# Designing a minibinder for a Flavobacteriales DUF4259 protein

The target is a DUF4259 domain-containing protein from a Flavobacteriales bacterium.

Target sequence: MGAWGTGIFDDDTAYDVLLSLSLADPLEQIEEWFANVADVDHLEYTDGQCVLVSGAVIDAALNGTEYPCDDAETLAEVVTAVKHADPTRLRPVAVMHLERILGDSSELRELWEENEALFAEWEAGIEALIHRLR

Starting binder sequence: SEKARLEARIRELEAEIAALDAEWGPRLAELARMRSSSEGNRVWQEVNREYLRQAHKLDYQLWNAQVNLEQVRIELARSGLNQ

Predicted complex (target, then binder):
Amino acid sequence: MGAWGTGIFDDDTAYDVLLSLSLADPLEQIEEWFANVADVDHLEYTDGQCVLVSGAVIDAALNGTEYPCDDAETLAEVVTAVKHADPTRLRPVAVMHLERILGDSSELRELWEENEALFAEWEAGIEALIHRLR
Amino acid sequence: SEKARLEARIRELEAEIAALDAEWGPRLAELARMRSSSEGNRVWQEVNREYLRQAHKLDYQLWNAQVNLEQVRIELARSGLNQ
């Protein structure tokens, strides 16, 4: 399956992550994923996708950022739930893990570095997300 | 030619992905029917994570090759060398 663009929801795994949020208490699920990755040095692919989608949902909840998404209804439901739970206290930890995705121990970065045409666009999108959450 | 090499690489990756999907597909499809509950979804996630440990590099290598092939085709069209 895989990716078809540089956007966070341009990857099949992102929709699996989004569905998982919709079946849980989304803010609690985000906290669990952040806790899970806090103990590891290398961000594996699936962990990176969990961090990215979580960051996007927090950004949408706090800042109203629109993310192109083929399942806009589920995204809106998850964002609404996260907004009502107030994700403000998660901004620093979200920024920390998003910065790790762009770092030298991130499988997602390793995969995207092989795409000379699109790497800069992918990286810039995540830097913008980080900026909005600071 | 770089175009021919990328086309051959794409076919190779597609075959590898198809073989992996055939190996894992039946179990993932069986578990997917249980995703409507939190517990069933958790079981699905565990198996899917293991599948992705094997699949994700192939998936991204295929995407990268497709993007690179499109760039080569654009460059060839600009130079009048369509192959």
């Amino acid at each position: 399956m895989g990716a078809w663009g540089t956007g966070i929801f341009d990857d099949d795994t992102a929709y699996d992550v989004l569905l998982s949020l919709s079946l849980a208490d989304p803010l609690e699920q985000i906290e669990e994923w952040f806790a899970n990755v806090a103990d590891v040095d290398h961000l594996e692919y699936t962990d990176g996708q969990c961090v990215l989608v979580s960051g996007a949902v927090i950004d949408a909840a706090l800042n109203g950022t629109e993310y192109p998404c083929d399942d806009a209804e589920t995204l809106a439901e998850v964002v609404t739930a996260v907004k009502h739970a107030d994700p403000t206290r998660l901004r620093p930890v979200a920024v920390m893990h998003l910065e790790r995705i762009l770092g030298d121990s991130s499988e997602l970065r390793e995969l995207w570095e092989e795409n000379e045409a699109l790497f800069a666009e992918w990286e810039a999108g995540i830097e913008a997300l980080i900026h909005r959450l600071r | 030619s770089e175009k021919a090499r990328l086309e051959a690489r794409i076919r190779e990756l597609e075959a590898e992905i198809a073989a992996l999907d055939a190996e894992w597909g039946p179990r993932l499809a069986e578990l997917a029917r249980m995703r409507s509950s939190s517990e069933g979804n958790r079981v699905w996630q565990e198996v899917n994570r293991e599948y992705l440990r094997q699949a994700h590099k192939l998936d991204y290598q295929l995407w990268n090759a497709q993007v690179n092939l499109e760039q080569v085709r654009i460059e060839l069209a600009r130079s009048g060398l369509n192959q």

All structures and binding effects here are computed predictions, and none has been tested by experiment.

## Round 1

What do Y60M, Q61R, W63F and V67S do to the binder's second helix?

The variant is predicted to bind better and becomes the working design. Met60 keeps tyrosine's contacts with the target's Leu111 and Trp112 but gives up its hydrogen bonds to Asp11 and Gln49. Phe63 retains tryptophan's partners: target Ala3, Trp4, Trp112 and Leu118. Arg61 forms a salt bridge with target Glu114, which glutamine only grazed, and Ser67 adds a hydrogen bond to target Asn115. The binder also shifts, releasing the target's Asp16, Leu19 and Ser20. The new polar links may help, though no substitution is tested alone.

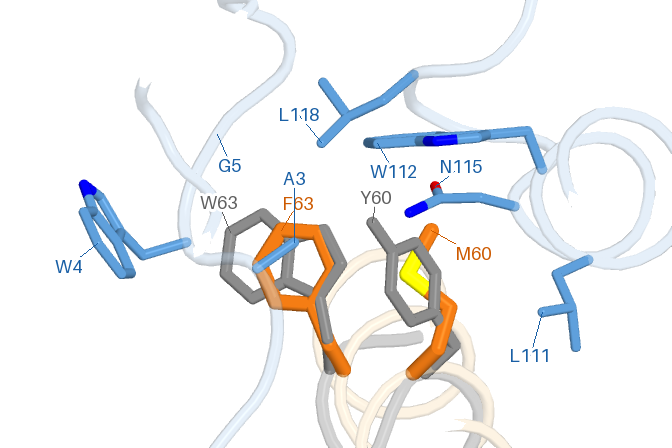
W63F and Y60M near target Trp4, Leu111 and Trp112, with old side chains gray, new ones orange and target residues blue. Only one of the repeated predictions is pictured each time, with dashes for its possible hydrogen bonds; the text goes by what most predictions agree on, which may be fewer bonds.

## Round 2

How do D59L, R61K and N64Q fare on the same helix?

They come out far behind in the prediction, with no reliable placement on the target. In the working design, Asp59 hydrogen-bonds to the backbone of target Met1, and Asn64 bonds to the target's Leu111 backbone and Asn115. Leucine's side chain cannot hydrogen-bond, and glutamine's extra carbon may misplace the amide. Lysine keeps the charge but might reach target Glu114 less well.

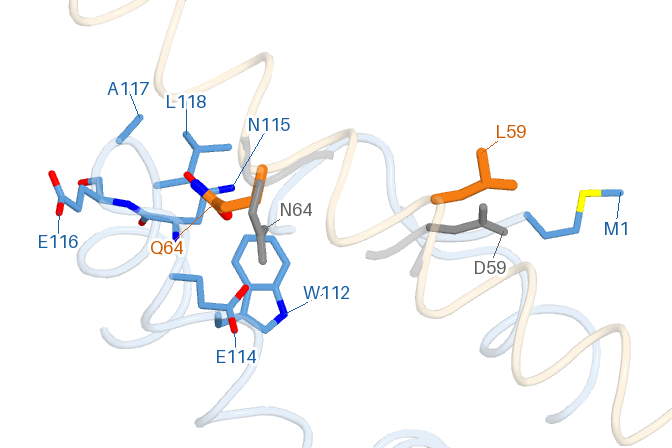
N64Q and D59L, laid onto the earlier pose, near target Met1 and Asn115.

## Round 3

What follows from E2A in helix 1, with R53Q and N68S in helix 2?

This variant is predicted to bind worse. Ala2 removes a like-charge encounter with target Glu116, and position 53 stays marginal. However, Asn68 hydrogen-bonds to the backbone of the target's Glu114, Glu116 and Ala117, a loop the shorter serine only brushes. That loss is a plausible cause, and the binder's Ser67 also drops its bond to target Asn115.

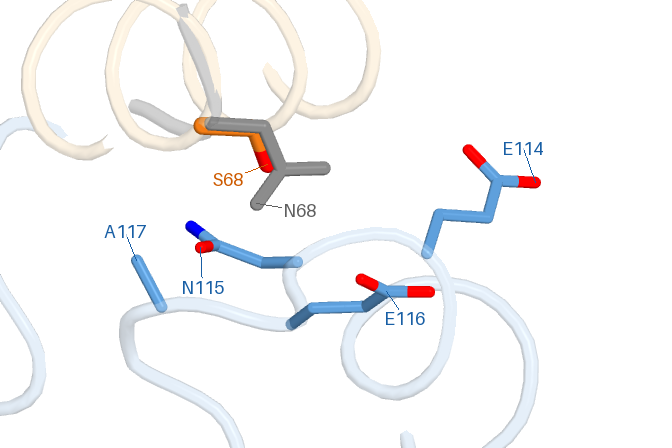
N68S beside target Glu114, Asn115, Glu116 and Ala117.

## Round 4

What is the effect of H56N and D59S in helix 2?

The pair is predicted to be helpful and joins the working design. Asn56 rests against target Tyr45 as histidine does. Ser59 stays against target Met1 but lacks aspartate's backbone hydrogen bond. The contacts do not explain the gain.

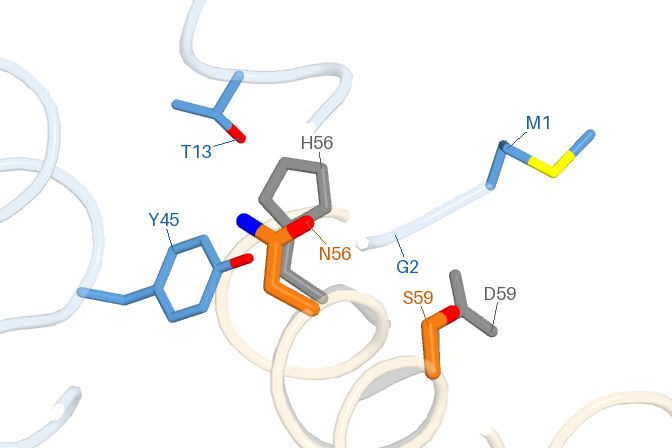
H56N and D59S near target Met1 and Tyr45.

## Round 5

Where do M60S and R61Y, neighbors in helix 2, leave the design?

It is predicted to bind far worse. Ser60 gains hydrogen bonds to the target's Asp11 and Ala3 backbone but loses methionine's contact with Trp112. Tyr61 lies against target Leu111 and Glu114 without arginine's salt bridge. The new bonds apparently cannot replace hydrophobic contact and charge pairing.

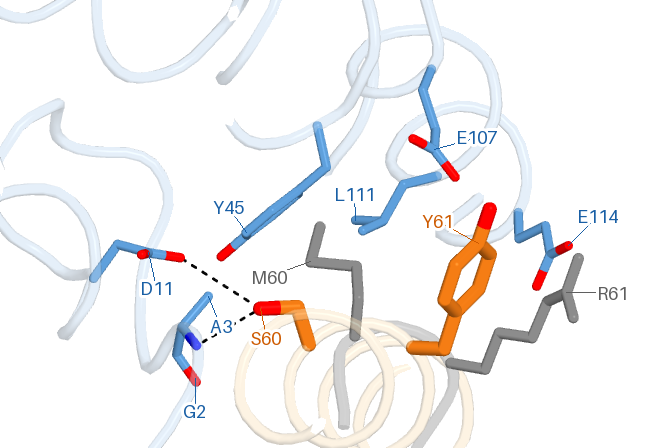
M60S and R61Y near target Ala3, Asp11, Leu111 and Glu114.

## Round 6

How does helix 2 respond to N56W, R61Y, F63I and N68Y?

The set is predicted to be very harmful, and the modeled binding position is uncertain. Large rings replace the binder's Asn56 beside target Tyr45, its salt-bridging Arg61 and its loop-binding Asn68. Isoleucine replaces the Phe63 ring between the target's Trp4 and Trp112. Any of these could be responsible.

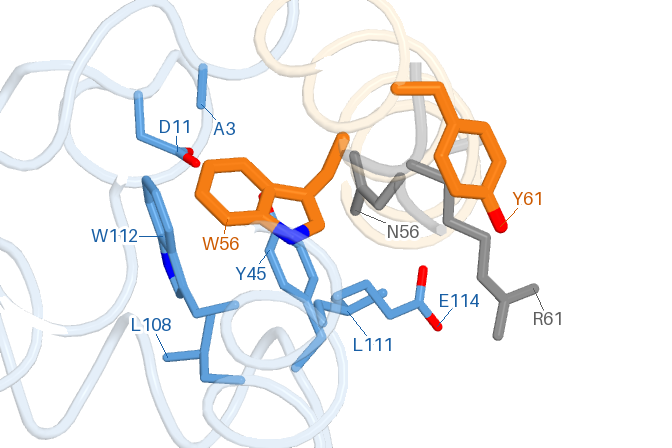
N56W and R61Y near target Tyr45, Leu111 and Glu114.

## Round 7

What happens with R61L and N64L in helix 2?

The design falls far behind in the prediction and has no dependable docking arrangement. Both original residues touch target Leu111, so leucine might seem a natural partner. Yet it can form neither Arg61's salt bridge to target Glu114 nor Asn64's hydrogen bonds, suggesting that this patch needs polar groups.

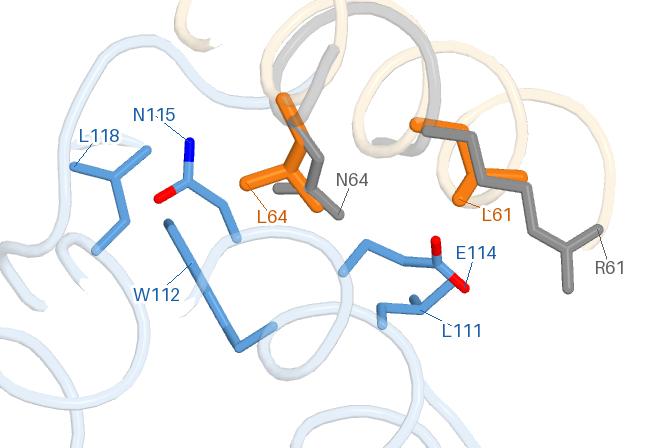
N64L and R61L near target Leu111, Glu114 and Asn115.

## Round 8

What do R53Q, K57R, R61W and F63I bring to helix 2?

Together they are predicted to bind much worse, leaving the complex too uncertain to read. The binder's Arg53 is peripheral, and arginine at 57 could in principle keep lysine's salt bridge to target Glu107. The likelier costs are the lost charge at 61 and the lost ring at 63.

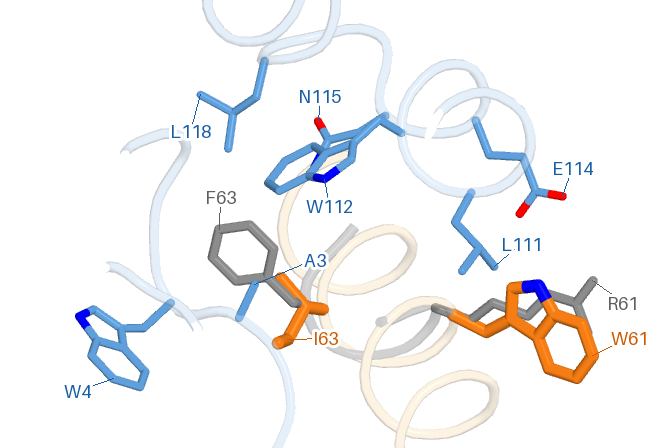
F63I and R61W near target Trp4, Trp112 and Glu114.

## Round 9

How do the helix 2 substitutions S59D and F63E turn out?

They are predicted to be strongly harmful. Asp59 only skims target Met1, which serine touches steadily. Glu63 reaches the target's Met1 and Ala3 but loses phenylalanine's contacts with Trp4, Trp112 and Leu118. A charge probably suits that hydrophobic pocket poorly.

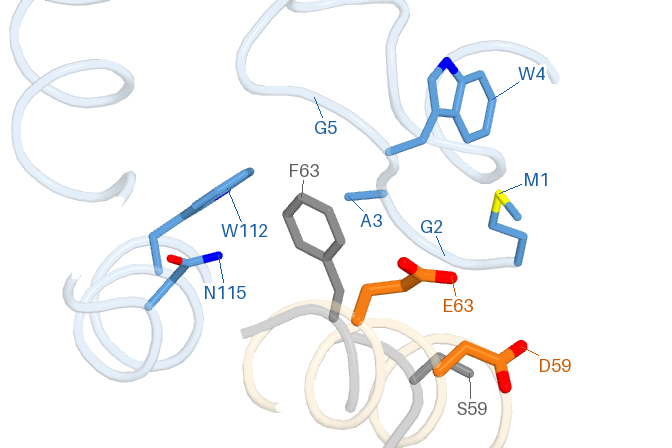
F63E and S59D near target Met1, Ala3, Trp4 and Trp112.

## Round 10

What comes of E23Q in helix 1, with N41D and N56L in helix 2?

The variant comes out ahead in the prediction and becomes the working design. Binder positions 23 and 41 have no lasting target contact before or after. Leu56 keeps asparagine's contact with target Tyr45 and adds Met1. A nonpolar side chain between those two plausibly helps, although the other substitutions may contribute.

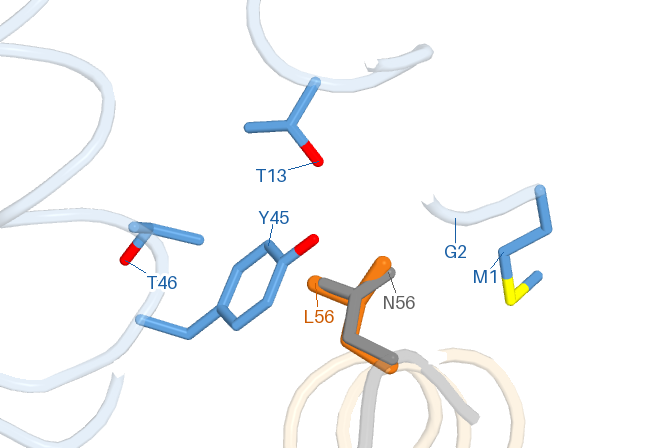
N56L near target Met1 and Tyr45.

## Round 11

How does the binder fare with E2M in helix 1 and A55G, S59Y and S67K in helix 2?

It is predicted to bind far worse. Position 2 remains clear of the target, and Tyr59 touches target Met1 as serine does. Gly55 loses most of alanine's contact with that methionine and may loosen the helix. Lys67 keeps contact with target Leu118 but loses serine's hydrogen bond to Asn115, another possible cost.

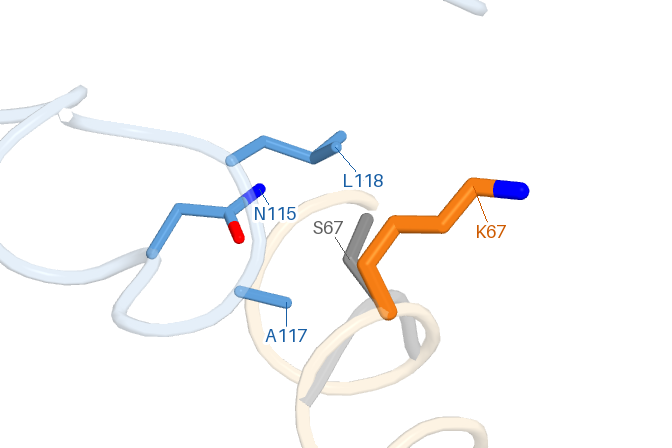
S67K near target Asn115, Ala117 and Leu118.

## Round 12

What difference do A55S and M60L make in helix 2?

The pair comes out behind in the prediction. Leu60 touches the same target residues as methionine: Tyr45, Leu111 and Trp112. Ser55 loses alanine's contact with target Met1, and the binder's Ser59 loses it too. A looser hold on Met1 may matter, though leucine's branched shape could also fit less well.

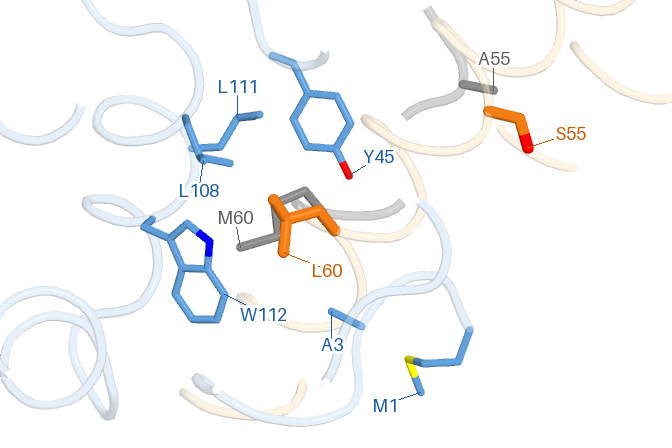
M60L and A55S near target Met1, Tyr45, Leu111 and Trp112.

## Round 13

What is the result of S59G, M60F, R61H and S67T along helix 2?

The combination is predicted to be harmful. Phe60 extends methionine's contacts to the target's Ala3 and Leu108, but Gly59 nearly lets go of Met1. His61 offers target Glu114 a hydrogen bond in place of a salt bridge, and Thr67 touches target Asn115 without serine's hydrogen bond. These losses may outweigh any benefit from the ring.

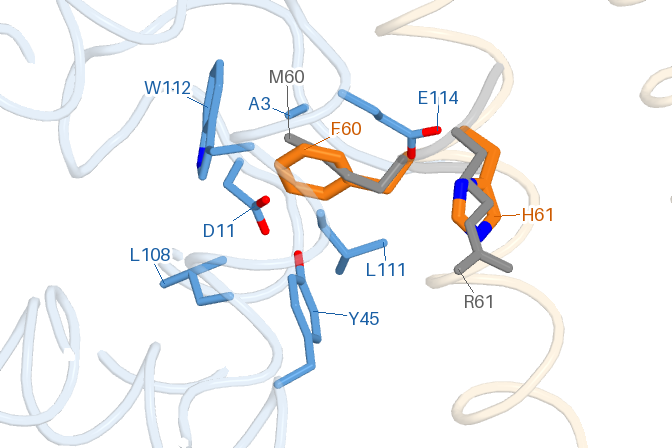
M60F and R61H near target Ala3, Leu108, Trp112 and Glu114.

## Round 14

How do Y51M, N64R and S67D play out in helix 2?

The variant is predicted to bind much worse, and no trustworthy arrangement emerges. The binder's Tyr51 only grazes target Met1, whereas Asn64 and Ser67 both hydrogen-bond to target Asn115. Arginine may be too long for that role, and aspartate brings negative charge toward an already acidic stretch of the target.

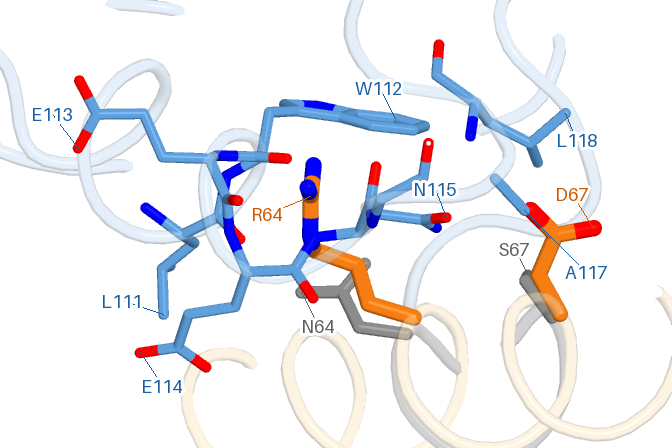
N64R and S67D, laid onto the earlier pose, near target Glu114, Asn115 and Glu116.

## Round 15

What do M60F and N68E do in helix 2?

They are predicted to bind worse than the working design. Phe60 adds target Ala3 to methionine's partners. Glu68 keeps a hydrogen bond to the backbone of target Glu116, but loses asparagine's bonds to Glu114 and Ala117 and sits near Glu116's negative charge. Repulsion and lost bonds are the likelier explanation.

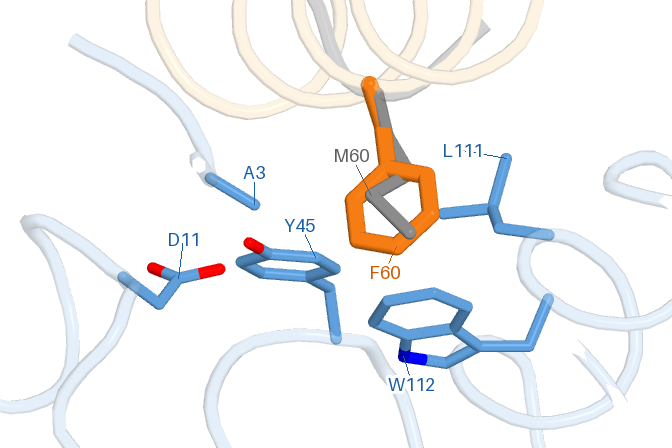
M60F near target Ala3, Tyr45, Leu111 and Trp112.

## Round 16

Where do Y51F, M60F, F63L and Q71S in helix 2 lead?

The design lands far behind in the prediction. Phe60 again adds target Ala3, but Leu63 keeps only the Ala3 and Trp4 side of the target's pocket, losing Trp112 and Leu118. Ser71 has little of glutamine's contact with target Ala117, and position 51 loses its faint touch on target Met1. Leucine seems too small to span the pocket.

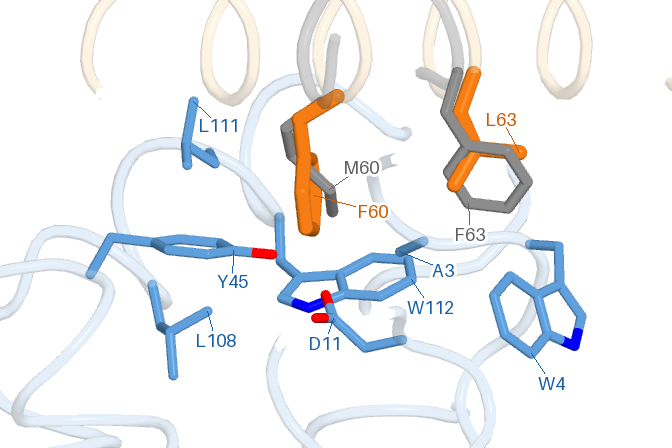
M60F and F63L near target Ala3, Trp4 and Trp112.

## Round 17

What happens to the design with A55M, L56F and S67P in helix 2?

These substitutions are predicted to be very harmful. The binder shifts, and Phe56 leaves target Met1 for a patch including Leu108, Leu111 and Trp112. Met55 scarcely reaches target Met1, Pro67 loses serine's contacts, and the binder's Lys57 loses its salt bridge to target Glu107. Added bulk may displace the helix, while proline may bend it.

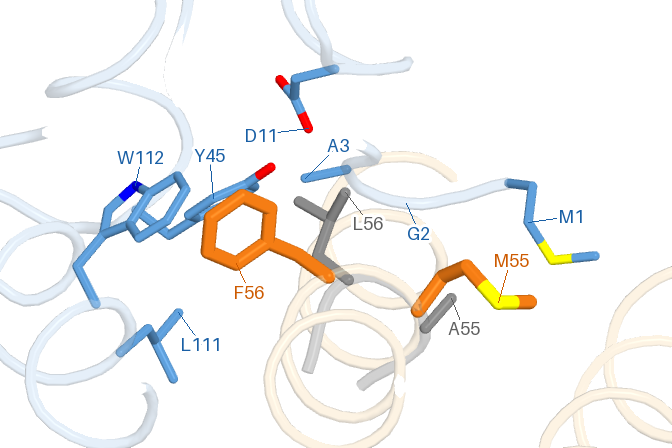
L56F and A55M, with the old binder laid onto the new pose, near target Met1, Tyr45 and Trp112.

## Round 18

How do K57V, F63W and N68Y perform in helix 2?

Binding is predicted to be far worse. Trp63 keeps phenylalanine's partners and adds a hydrogen bond to the backbone of target Ala3. Val57 still touches target Glu107 but cannot form a salt bridge. Tyr68 bonds to target Glu116 but gives up asparagine's backbone network. The polar losses may dominate, though tryptophan is not tested alone.

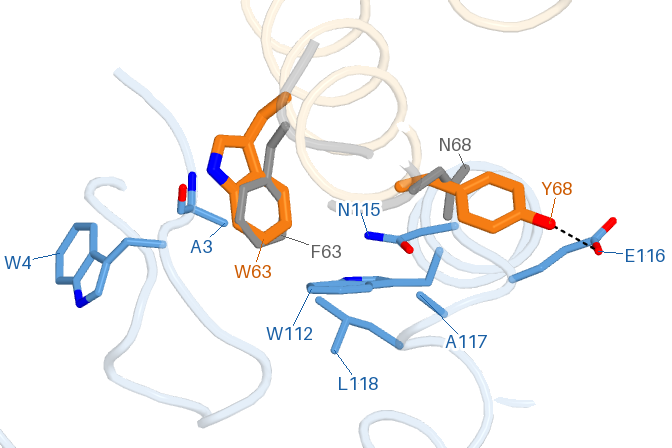
F63W and N68Y near target Ala3, Trp4, Trp112 and Glu116.

## Round 19

What is the effect of A55V, F63V, N64L and N68Y in helix 2?

The variant comes out far behind in the prediction, without a credible placement. Valine adds bulk at 55, beside target Met1, and removes it at 63, in the target's pocket. Both binder asparagines that hydrogen-bond to the target's Leu111 to Ala117 stretch are also gone, so several anchors are probably lost at once.

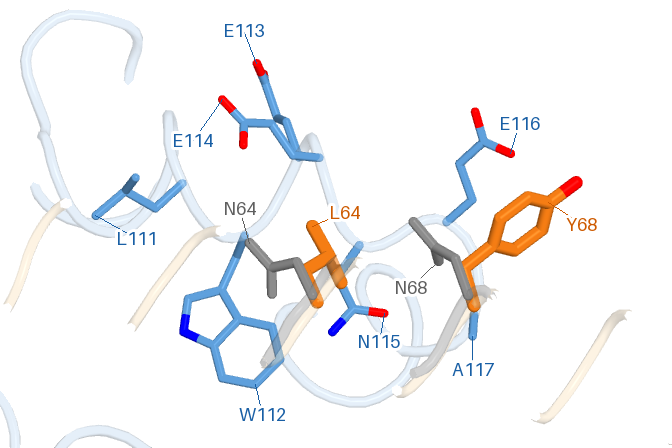
N64L and N68Y, laid onto the earlier pose, near target Leu111, Asn115 and Glu116.

## The resulting design

The best design comes from round 10 and carries Y60M, Q61R, W63F, V67S, H56L, D59S, E23Q and N41D. It is predicted to bind far better than the start, with a confidently modeled interface.

Final binder sequence: SEKARLEARIRELEAEIAALDAQWGPRLAELARMRSSSEGDRVWQEVNREYLRQALKLSMRLFNAQSNLEQVRIELARSGLNQ

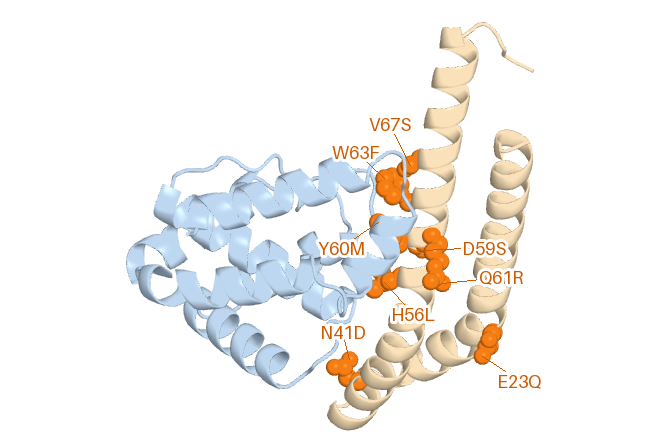
The final complex, with the target pale blue, the binder pale orange and side chains that differ from the start as orange spheres.

## What this target wants from a binder

The predictions favor an interface carried by binder positions 55 to 71 on helix 2. Because the substitutions come in groups, each preference is an inference.

At the center, they favor hydrophobic side chains of suitable size. Phe63 spans the target's Ala3, Trp4, Trp112 and Leu118, Met60 meets Tyr45, Leu111 and Trp112, and Leu56 joins Met1 to Tyr45. Small Ala55 and Ser59 also rest against target Met1.

Around this core, they favor positive charges and short polar groups. The binder's Lys57 and Arg61 pair with target Glu107 and Glu114. Its Asn64, Ser67 and Asn68 hydrogen-bond to the target's Asn115 and nearby backbone, while Gln71 touches Ala117. Every variant replacing Arg61 or either asparagine is predicted to bind worse.

The predictions argue against a smaller or charged residue at 63, large rings at 56, acidic residues at 67 or 68, and glycine or proline in this stretch of helix. Above all, they disfavor gaining surface contact at the expense of these salt bridges and hydrogen bonds.